# Designing an antibody Fv against a DUF1870 family protein from Mobiluncus mulieris

Target, whose residues carry no prefix: MTGAEFRLKRRTLGLSIEEFAERLKVNLRTVRRWENGEWEIPPNAIAFLDNLWQKNIEKANIVLDRLDSIATEQGKDPETVVLHTYRTRKGHYEADPGQTWSEHTSAIGIIAIALELYGYPFTVEYVENPELTREDEGEHPCGN

Starting Fv, with heavy (H:) and light (L:) chains each numbered sequentially: VH: EVKLQESGPSLVKPSQTLSLTCSVTGDSIDKRKWSWIRQFPGNRLEYMGFVRGDFFISYNPSLKSRISITRDTSKNQYYLDLNSVTTEDTAVYYCANGDMAYWGQGTTVTVSS VL: DIELTQSPATLSVTPGNSVSISCRASQSLNFEPGFIPLFWYQQKSHESPRLLIKYANKLESGIPSRFSGSGSGTDFTLSINSVETEDLAVYFCQQGLQLPQTFGGGTKLEIK

Co-folded model of the target and the binder:
């Protein structure tokens, strides 16, 4: 895996260099050197990234499988799929503290591309919750 | 409604390539997921892989570079190729639609000298 | 890979009685509420597998209502209420959460 491929996959998954380095328990500078091609990427870092990448492929597969099943039951393709995103970082954190807001939004984007590619129409809406929250300045609850 | 039918040789020699065809009627292979599954003597089922459209192809890592699943939308058929077979590849081979509500009848393939 | 462990391996039952078959996953299969990619199949001798239950608890069209599925997380159950002689088969669970999809080892239901 090249540094360019490593960077592309990390960015596609919505992970900053800092967040990614923290999860791997390495220095941010180390990740930067991997991506710039200055250092050889260790097998465990490649495996960690590929596992995250594969999980997003699996999410897309599950969504498409469900829609295929509905289509088979109904004898026609289902109506427009509604994908949900969060308006705020806090709103997302309360629903799924194990994933960052950027990661979630990127995962929804990957699913949306898969839906369009395989002919399932979709729309995107914000989760309907009270707007009791404002995004806290500079703070990300999942710091992972 | 959806019907799947496997075809191909029932006997393959070790080191050769096993090639099977699944013919589908009642649905188009152009859009949905289409799978290959095999069943070993003793009933154990192994999911081999699937194809969905041109770009979403997934293989069981245990089969790695030996497996290839392809399709021909003009014939409404999809295919299994399994390279470098051994006697351990002796099984009943099934094709199935994406939610596996519809399975072919299965074809027994024996790998033997 | 997600490993699915079925128990018991073999089960003998008198017609009219009820049975339960267990499937335990090596990790949680939860994806979304009401949407757990866990499936149950019946395979009679010399036949292809037949889908019984999809998404843990949804009965497939054309399957008798004496079959039901339950469970979440790592623990799932196929229940057959008032077993009939035609239910003689091997039963498999299958997960669709992780690639590759995997099957349980099967449970053979015998009729006394």
């Amino acid at each position: 895996m090249t540094g360019a491929e490593f960077r592309l996959k990390r960015r596609t998954l919505g992970l900053s260099i800092e967040e990614f380095a923290e999860r791997l328990k390495v220095n941010l500078r180390t990740v930067r050197r991997w991506e710039n091609g200055e250092w050889e990427i260790p097998p465990n870092a490649i495996a960690f990234l590929d596992n995250l990448w594969q999980k997003n492929i699996e999410k897309a597969n599950i969504v498409l499988d469900r829609l295929d099943s509905i289509a088979t039951e109904q004898g026609k393709d289902p109506e427009t799929v509604v994908l949900h995103t969060y308006r705020t970082r806090k709103g997302h954190y309360e629903a799924d503290p194990g994933q960052t807001w950027s990661e979630h939004t990127s995962a929804i984007g990957i699913i949306a591309i898969a839906l369009e590619l395989y002919g399932y129409p979709f729309t995107v809406e914000y989760v309907e919750n009270p707007e009791l929250t404002r995004e806290d300045e500079g703070e990300h609850p999942c710091g992972n | 409604e959806v019907k799947l039918q496997e075809s191909g040789p029932s006997l393959v020699k070790p080191s050769q390539t096993l090639s099977l065809t699944c013919s589908v009627t009642g649905d188009s292979i152009d859009k949905r997921k289409w799978s290959w599954i095999r069943q070993f003597p003793g009933n154990r089922l192994e999911y081999m892989g699937f194809v969905r459209g041109d770009f979403f192809i997934s293989y069981n890592p245990s089969l790695k570079s030996r497996i290839s699943i392809t399709r021909d939308t003009s014939k409404n058929q999809y295919y299994l190729d399994l390279n470098s077979v051994t006697t351990e590849d002796t099984a009943v081979y099934y094709c199935a639609n994406g939610d596996m509500a519809y399975w072919g009848q299965g074809t027994t393939v024996t790998v033997s000298s | 890979d997600i490993e699915l462990t079925q128990s018991p391996a073999t089960l003998s039952v008198t017609p009219g009685n009820s049975v339960s078959i267990s499937c335990r996953a090596s990790q949680s299969l939860n994806f979304e509420p009401g949407f757990i990619p866990l499936f149950w199949y019946q395979q009679k001798s010399h036949e292809s597998p037949r889908l019984l239950i999809k998404y843990a608890n949804k009965l497939e069209s054309g399957i008798p209502s004496r079959f039901s599925g339950s469970g979440s997380g790592t623990d799932f159950t196929l229940s057959i209420n008032s077993v009939e002689t035609e239910d003689l088969a091997v039963y498999f669970c299958q997960q669709g959460l992780q690639l590759p999809q995997t099957f349980g080892g099967g449970t053979k239901l015998e009729i006394k």

All structures and binding effects here are model predictions, and experiments might show something different.

## H:F56W and L:L97Y

Should this pair of swaps be avoided? No, it boosts predicted binding and becomes the running best.

In CDR-H2, H:F56 lies against I57, N61, L64 and Y118. Tryptophan keeps those neighbours and also reaches A60, though a backbone hydrogen bond to Y118 goes. The broader ring plausibly covers this largely nonpolar patch better. In CDR-L3, L:Y97 only grazes E58 and I62, as the leucine did.

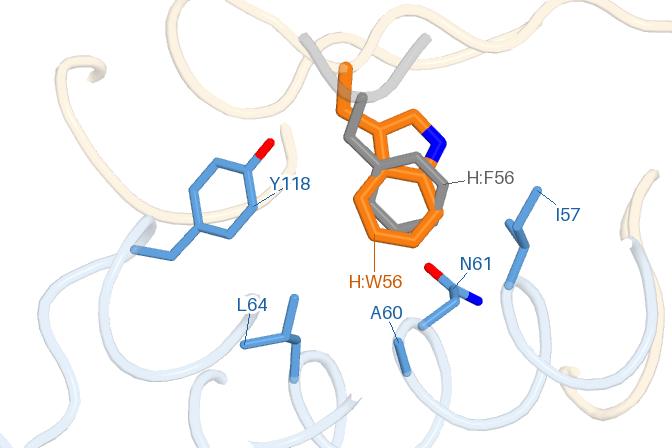
H:F56W beside I57, A60, N61, L64 and Y118, with the old side chain gray, the new one orange and target residues blue. In every panel, a dashed line is a polar contact in that particular model; the text counts only contacts that most of the models share.

## H:D99T and L:P33Y/Q101P

Does this variant outperform the running best? Yes, it is predicted to bind better, and all three swaps carry forward.

In CDR-H3, threonine gives up the aspartate's hydrogen bond to S69 but rests against both D68 and S69, removing a negative charge near an acidic residue. In CDR-L1, L:Y33 reaches V63, I111 and C142, where proline made no lasting contact, and neighbouring L:E32 switches its salt bridge from R66 to K59. Position L:101 stays off the target. Either charge relief or added nonpolar contact could explain the gain.

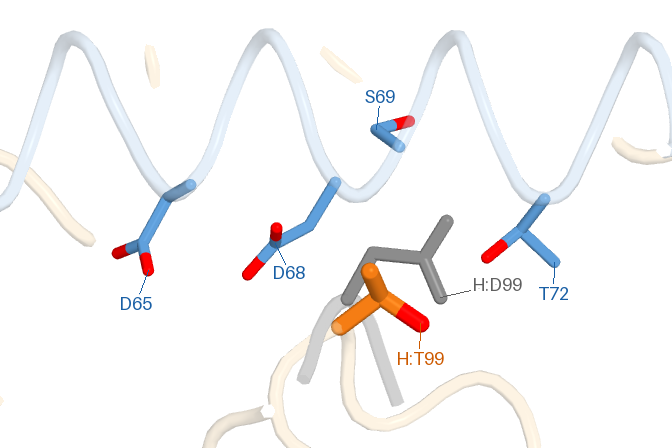
H:D99T with target residues D65, D68, S69 and T72.

## L:F31P/Y55R

Is this variant going to bind the target worse? Yes, the model expects weaker binding.

Proline in CDR-L1 loses the hold L:F31 has on K59, I62 and V63. In CDR-L2, L:Y55 leans on R66 and S69 and hydrogen-bonds to the backbone of D65 and R66. Arginine forfeits those bonds and sets a positive charge beside R66, a likely source of repulsion.

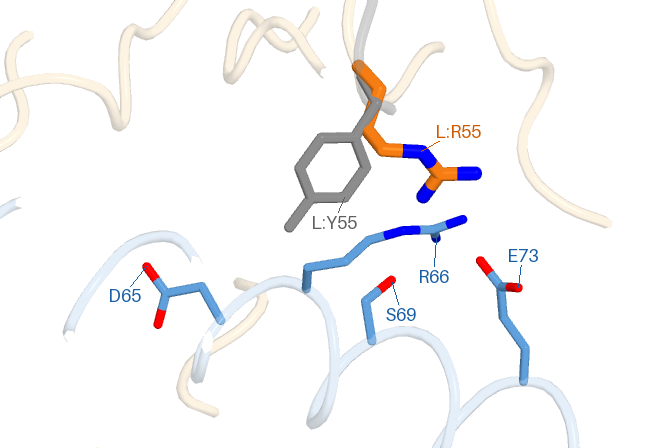
L:Y55R with target residues D65, R66, S69 and E73.

## L:F35Y/L99P

Should these swaps be avoided? Yes, predicted binding drops.

L:F35 in CDR-L1 spans I62 and R66, whereas tyrosine keeps only R66. In CDR-L3, proline still touches E58 but loses the backbone hydrogen bond that L:L99 makes to it, consistent with proline's lack of an amide hydrogen. L:F31 and L:Y33 also slip off V63.

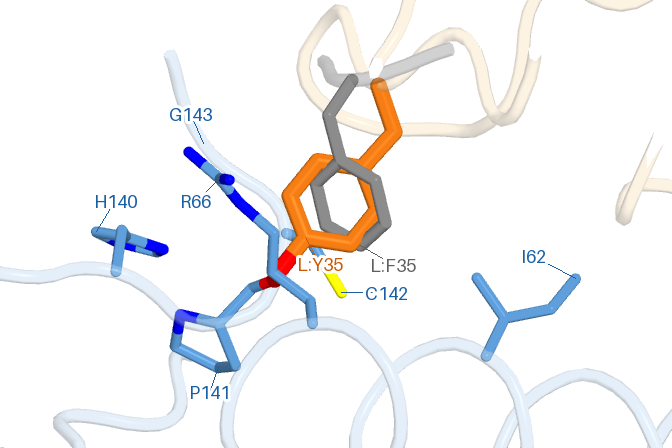
L:F35Y with target residues I62, R66 and H140 through G143.

## H:R52T/Y102N and L:F31Y

Does this variant bind better than the running best? No, it is predicted to underperform by a wide margin.

H:R52 in CDR-H2 lies along L64 and Y118 and forms salt bridges with D65 and D68. Threonine, probably too short to reach the acids, retains only Y118. L:Y31 keeps K59 and I62 but loses V63, and H:N102 gives up a faint CDR-H3 contact with T72.

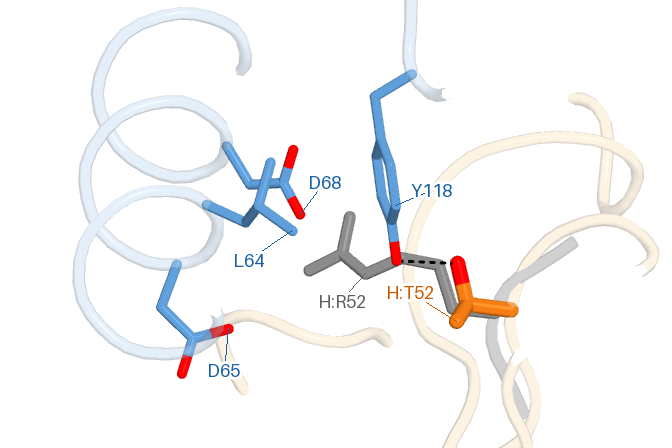
H:R52T with target residues L64, D65, D68 and Y118.

## L:F31M/F35L/Y97N

Is binding going to be worse with these swaps? Yes, far worse in the prediction.

L:M31 holds only I62, without K59 or V63, while L:L35 leaves R66 and merely brushes I62. L:N97 is as marginal as the tyrosine. Thinner coverage of the helix around I62 is the likely cost.

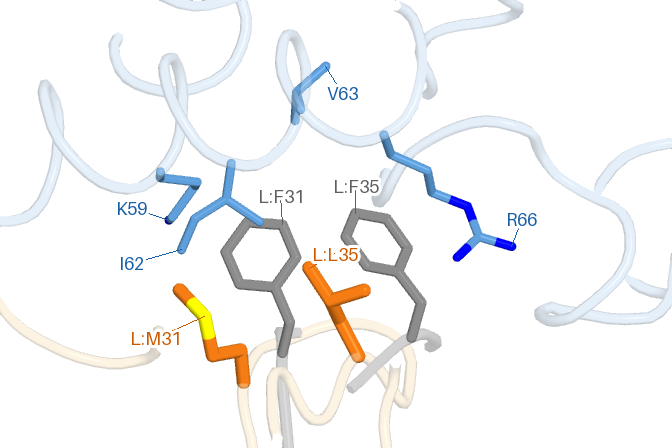
L:F31M/F35L with target residues K59, I62, V63 and R66.

## H:R52W/W56V and L:F31D

Should this combination be avoided? Yes, predicted binding falls steeply.

The model cannot place this variant reliably, so its contacts are unknown. Chemically, it removes the partner of D65 and D68, shrinks the ring covering I57 and L64, and puts an acid where phenylalanine met I62 and V63. Any of these could contribute.

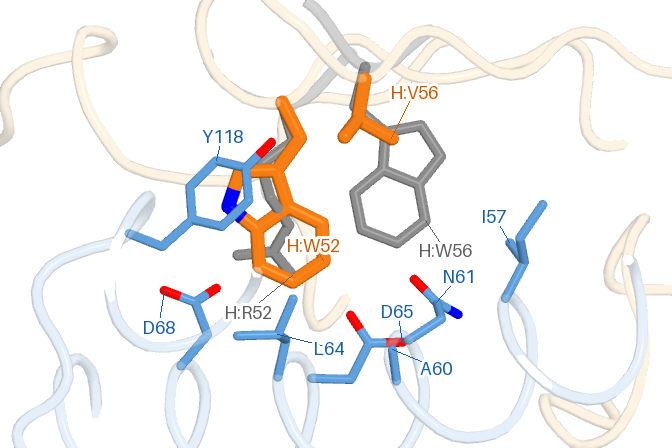
H:R52W/W56V with target residues I57, N61, L64, D65, D68 and Y118.

## H:R52Y and L:Y33L/Q98G

Does this variant outperform the running best? No, they are predicted to perform alike, and the swaps are not kept.

H:Y52 loses the salt bridges but stays against L64 and Y118, hydrogen-bonds to D68 and adds a backbone hydrogen bond to Y118. This suggests that reach and a polar tip can stand in for charge. L:L33 only skims V63, so the tyrosine's wider contacts may be dispensable. Position L:98 grazes E58 either way.

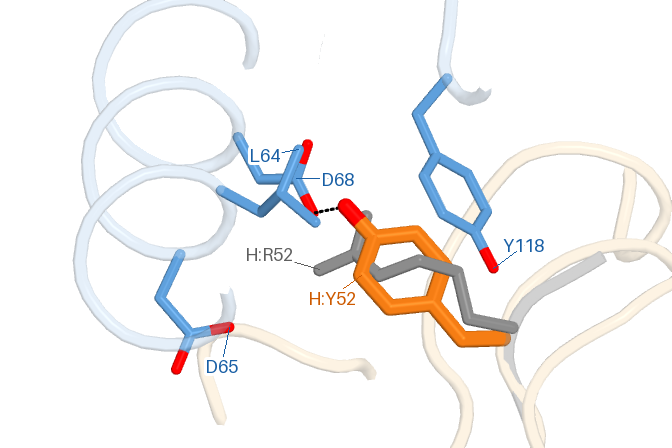
H:R52Y with target residues L64, D65, D68 and Y118.

## L:F31L/Y55I/L99F

Is this variant going to bind worse? Yes, it is expected to be much weaker.

L:L31 keeps just a glancing contact with I62. L:I55 has no hydroxyl for the helix backbone and no lasting contact at all, and L:F99 loses the backbone hydrogen bond to E58. All three light-chain loops loosen together, which probably explains the size of the drop.

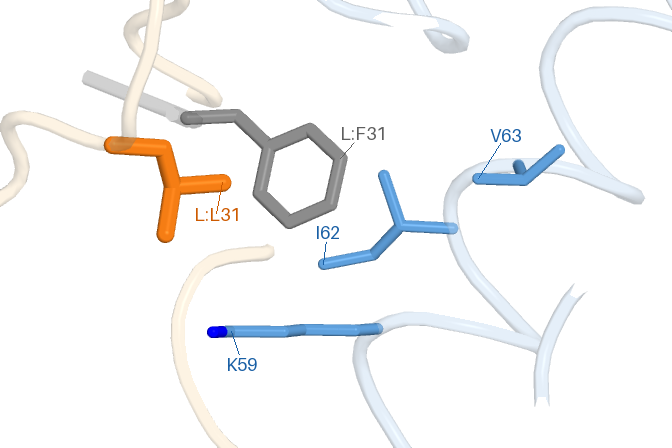
L:F31L with target residues K59, I62 and V63.

## H:G53M and L:F35E/Y55S

Are these swaps best avoided? Yes, modelled binding drops sharply.

H:M53 in CDR-H2 presses on Y118, which glycine hardly reached, and L:E35 gains a salt bridge with R66. However, the glutamate abandons I62, and L:S55 is apparently too short to make the tyrosine's hydrogen bonds, only brushing R66. The new contacts do not seem to repay those losses.

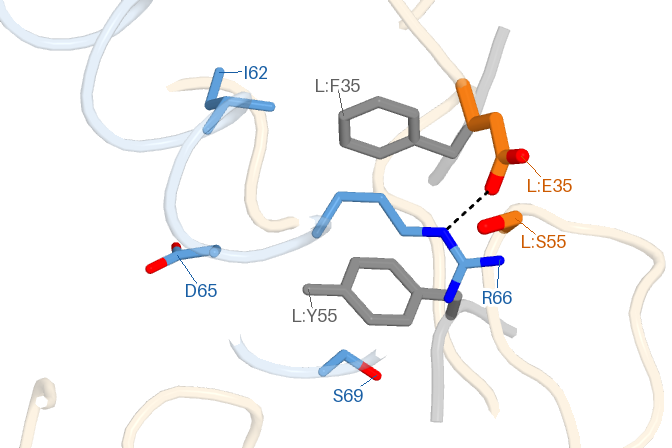
L:F35E/Y55S with target residues I62, D65, R66 and S69.

## H:F50L and L:E32K/Y55Q

Does this variant beat the running best? No, its predicted binding is far poorer.

No trustworthy placement emerges, so only the old contacts offer clues. L:E32 pairs with K59, which a lysine would tend to repel. Glutamine removes the L:Y55 ring from R66 and S69. H:F50 in CDR-H2 scarcely meets N61, though it may support the loop.

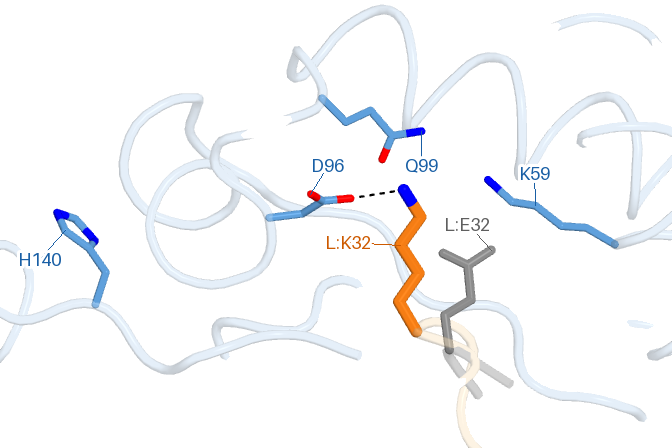
L:E32K with target residues K59, D96, Q99 and H140.

## H:K31H/G53Y and L:F35L

Will this variant bind the target worse? Yes, the prediction is weaker binding.

H:H31 in CDR-H1 loses the lysine's slight touch on Y118, while H:Y53 settles against that residue. L:L35 keeps R66 but not I62, and L:Y33 and L:Y55 lose V63 and S69 respectively. Again, extra bulk at Y118 does not appear to offset a looser light chain.

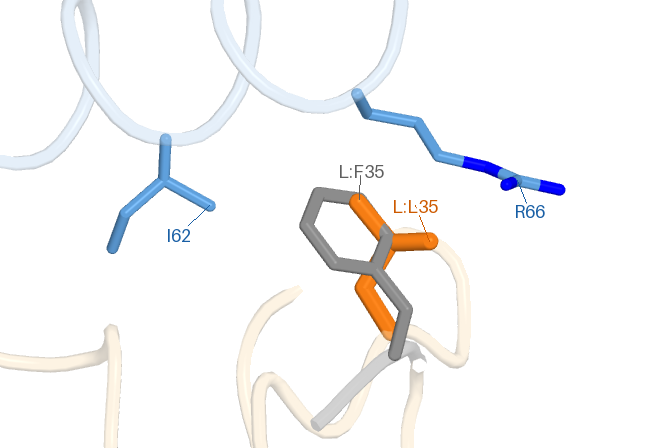
L:F35L with target residues I62 and R66.

## H:W56V and L:Y33V

Should these two swaps be avoided? Yes, computed binding falls a long way.

H:V56 touches only Y118, giving up I57, A60, N61 and L64. L:V33 leaves V63, I111 and C142. Since the L:Y33L variant lost most of those same contacts and held level, the missing tryptophan is the likelier cause, though it is not tested alone.

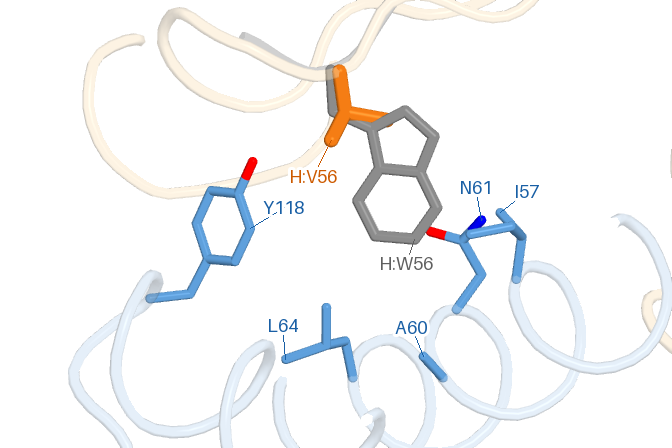
H:W56V with target residues I57, A60, N61, L64 and Y118.

## L:F35I/K58E/P100Y

Does this variant outperform the running best? Yes, it is predicted to bind better and takes its place.

L:I35 keeps both I62 and R66, unlike the other replacements there, so an aromatic ring seems unnecessary. In CDR-L2, L:K58E turns a like-charge encounter with R66 into a salt bridge, a plausible source of the gain. L:Y100 stays off the target, as proline did, but its CDR-L3 neighbours L:Q98 and L:L99 close in on E58 and I57. The variant improves even though H:W56 loses A60 and L64.

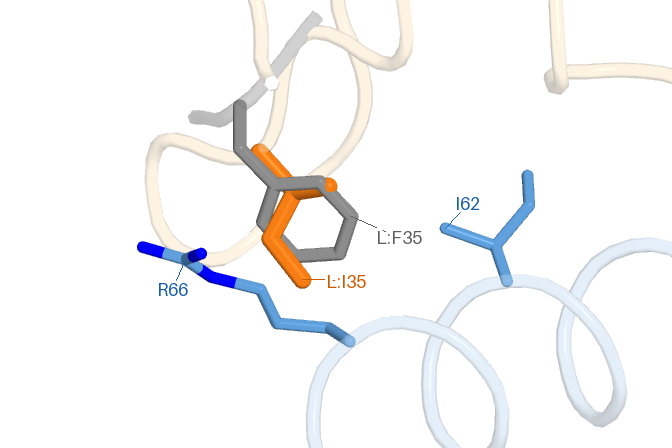
L:F35I with target residues I62 and R66.

## L:F31Y/Q98H/L99H

Is this variant going to bind worse? Yes, it is predicted to trail the running best.

L:Y31 again misses V63, perhaps because its hydroxyl suits that nonpolar spot poorly. L:H98 only grazes E58, where glutamine sat snugly. L:H99 loses the leucine's close fit with I57 and N61 and its backbone hydrogen bond to E58.

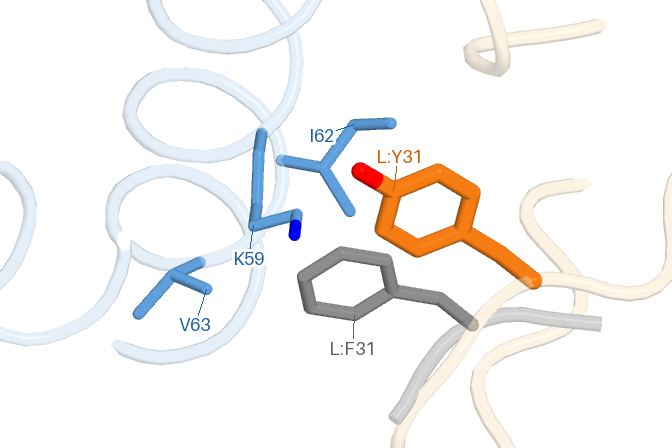
L:F31Y with target residues K59, I62 and V63.

## What does this target want from a binder?

The best design overall carries H:F56W/D99T and L:P33Y/F35I/K58E/L97Y/P100Y/Q101P. It is predicted to bind far better than the start, with a confidently modelled interface.

Its sequence: VH: EVKLQESGPSLVKPSQTLSLTCSVTGDSIDKRKWSWIRQFPGNRLEYMGFVRGDFWISYNPSLKSRISITRDTSKNQYYLDLNSVTTEDTAVYYCANGTMAYWGQGTTVTVSS VL: DIELTQSPATLSVTPGNSVSISCRASQSLNFEYGIIPLFWYQQKSHESPRLLIKYANELESGIPSRFSGSGSGTDFTLSINSVETEDLAVYFCQQGYQLYPTFGGGTKLEIK

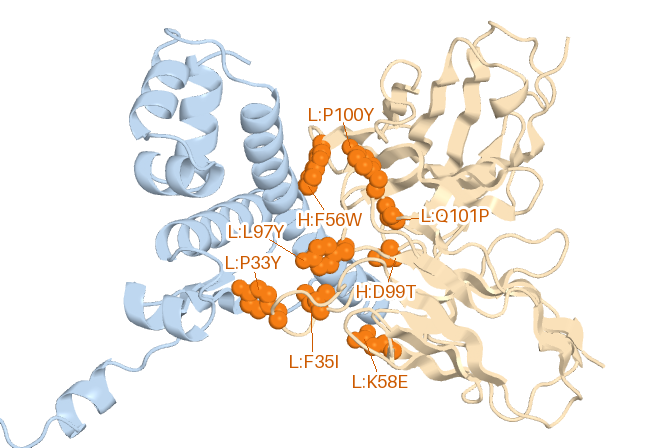
The whole final complex, with the target pale blue, the binder pale orange and side chains that differ from the start as orange spheres.

The predictions favor a binder that covers the target helix from I57 to E73, along with Y118. Swaps always came in groups, so preferences at single positions are inferences.

For shape, they favor a large aromatic at H:56 against I57, N61 and Y118, phenylalanine at L:31 across K59, I62 and V63, and isoleucine or phenylalanine at L:35 spanning I62 and R66. Tyrosine at L:55 supplies hydrogen bonds to the helix backbone, leucine at L:99 fits I57 and N61 while its backbone bonds to E58, and neutral threonine at H:99 sits by D68 and S69.

For charge, they favor glutamate at L:58 facing R66, and a long side chain at H:52 that reaches L64 and D68, either arginine or possibly tyrosine. The salt bridges of H:R32 to D77, H:K33 to D65 and L:K54 to E73 persist, though those positions were never varied.

They disfavor replacing L:F31, L:Y55 or L:L99 with any residue tried, shrinking H:52 or H:56, losing I62 at L:35, and placing positive charge beside K59 or R66.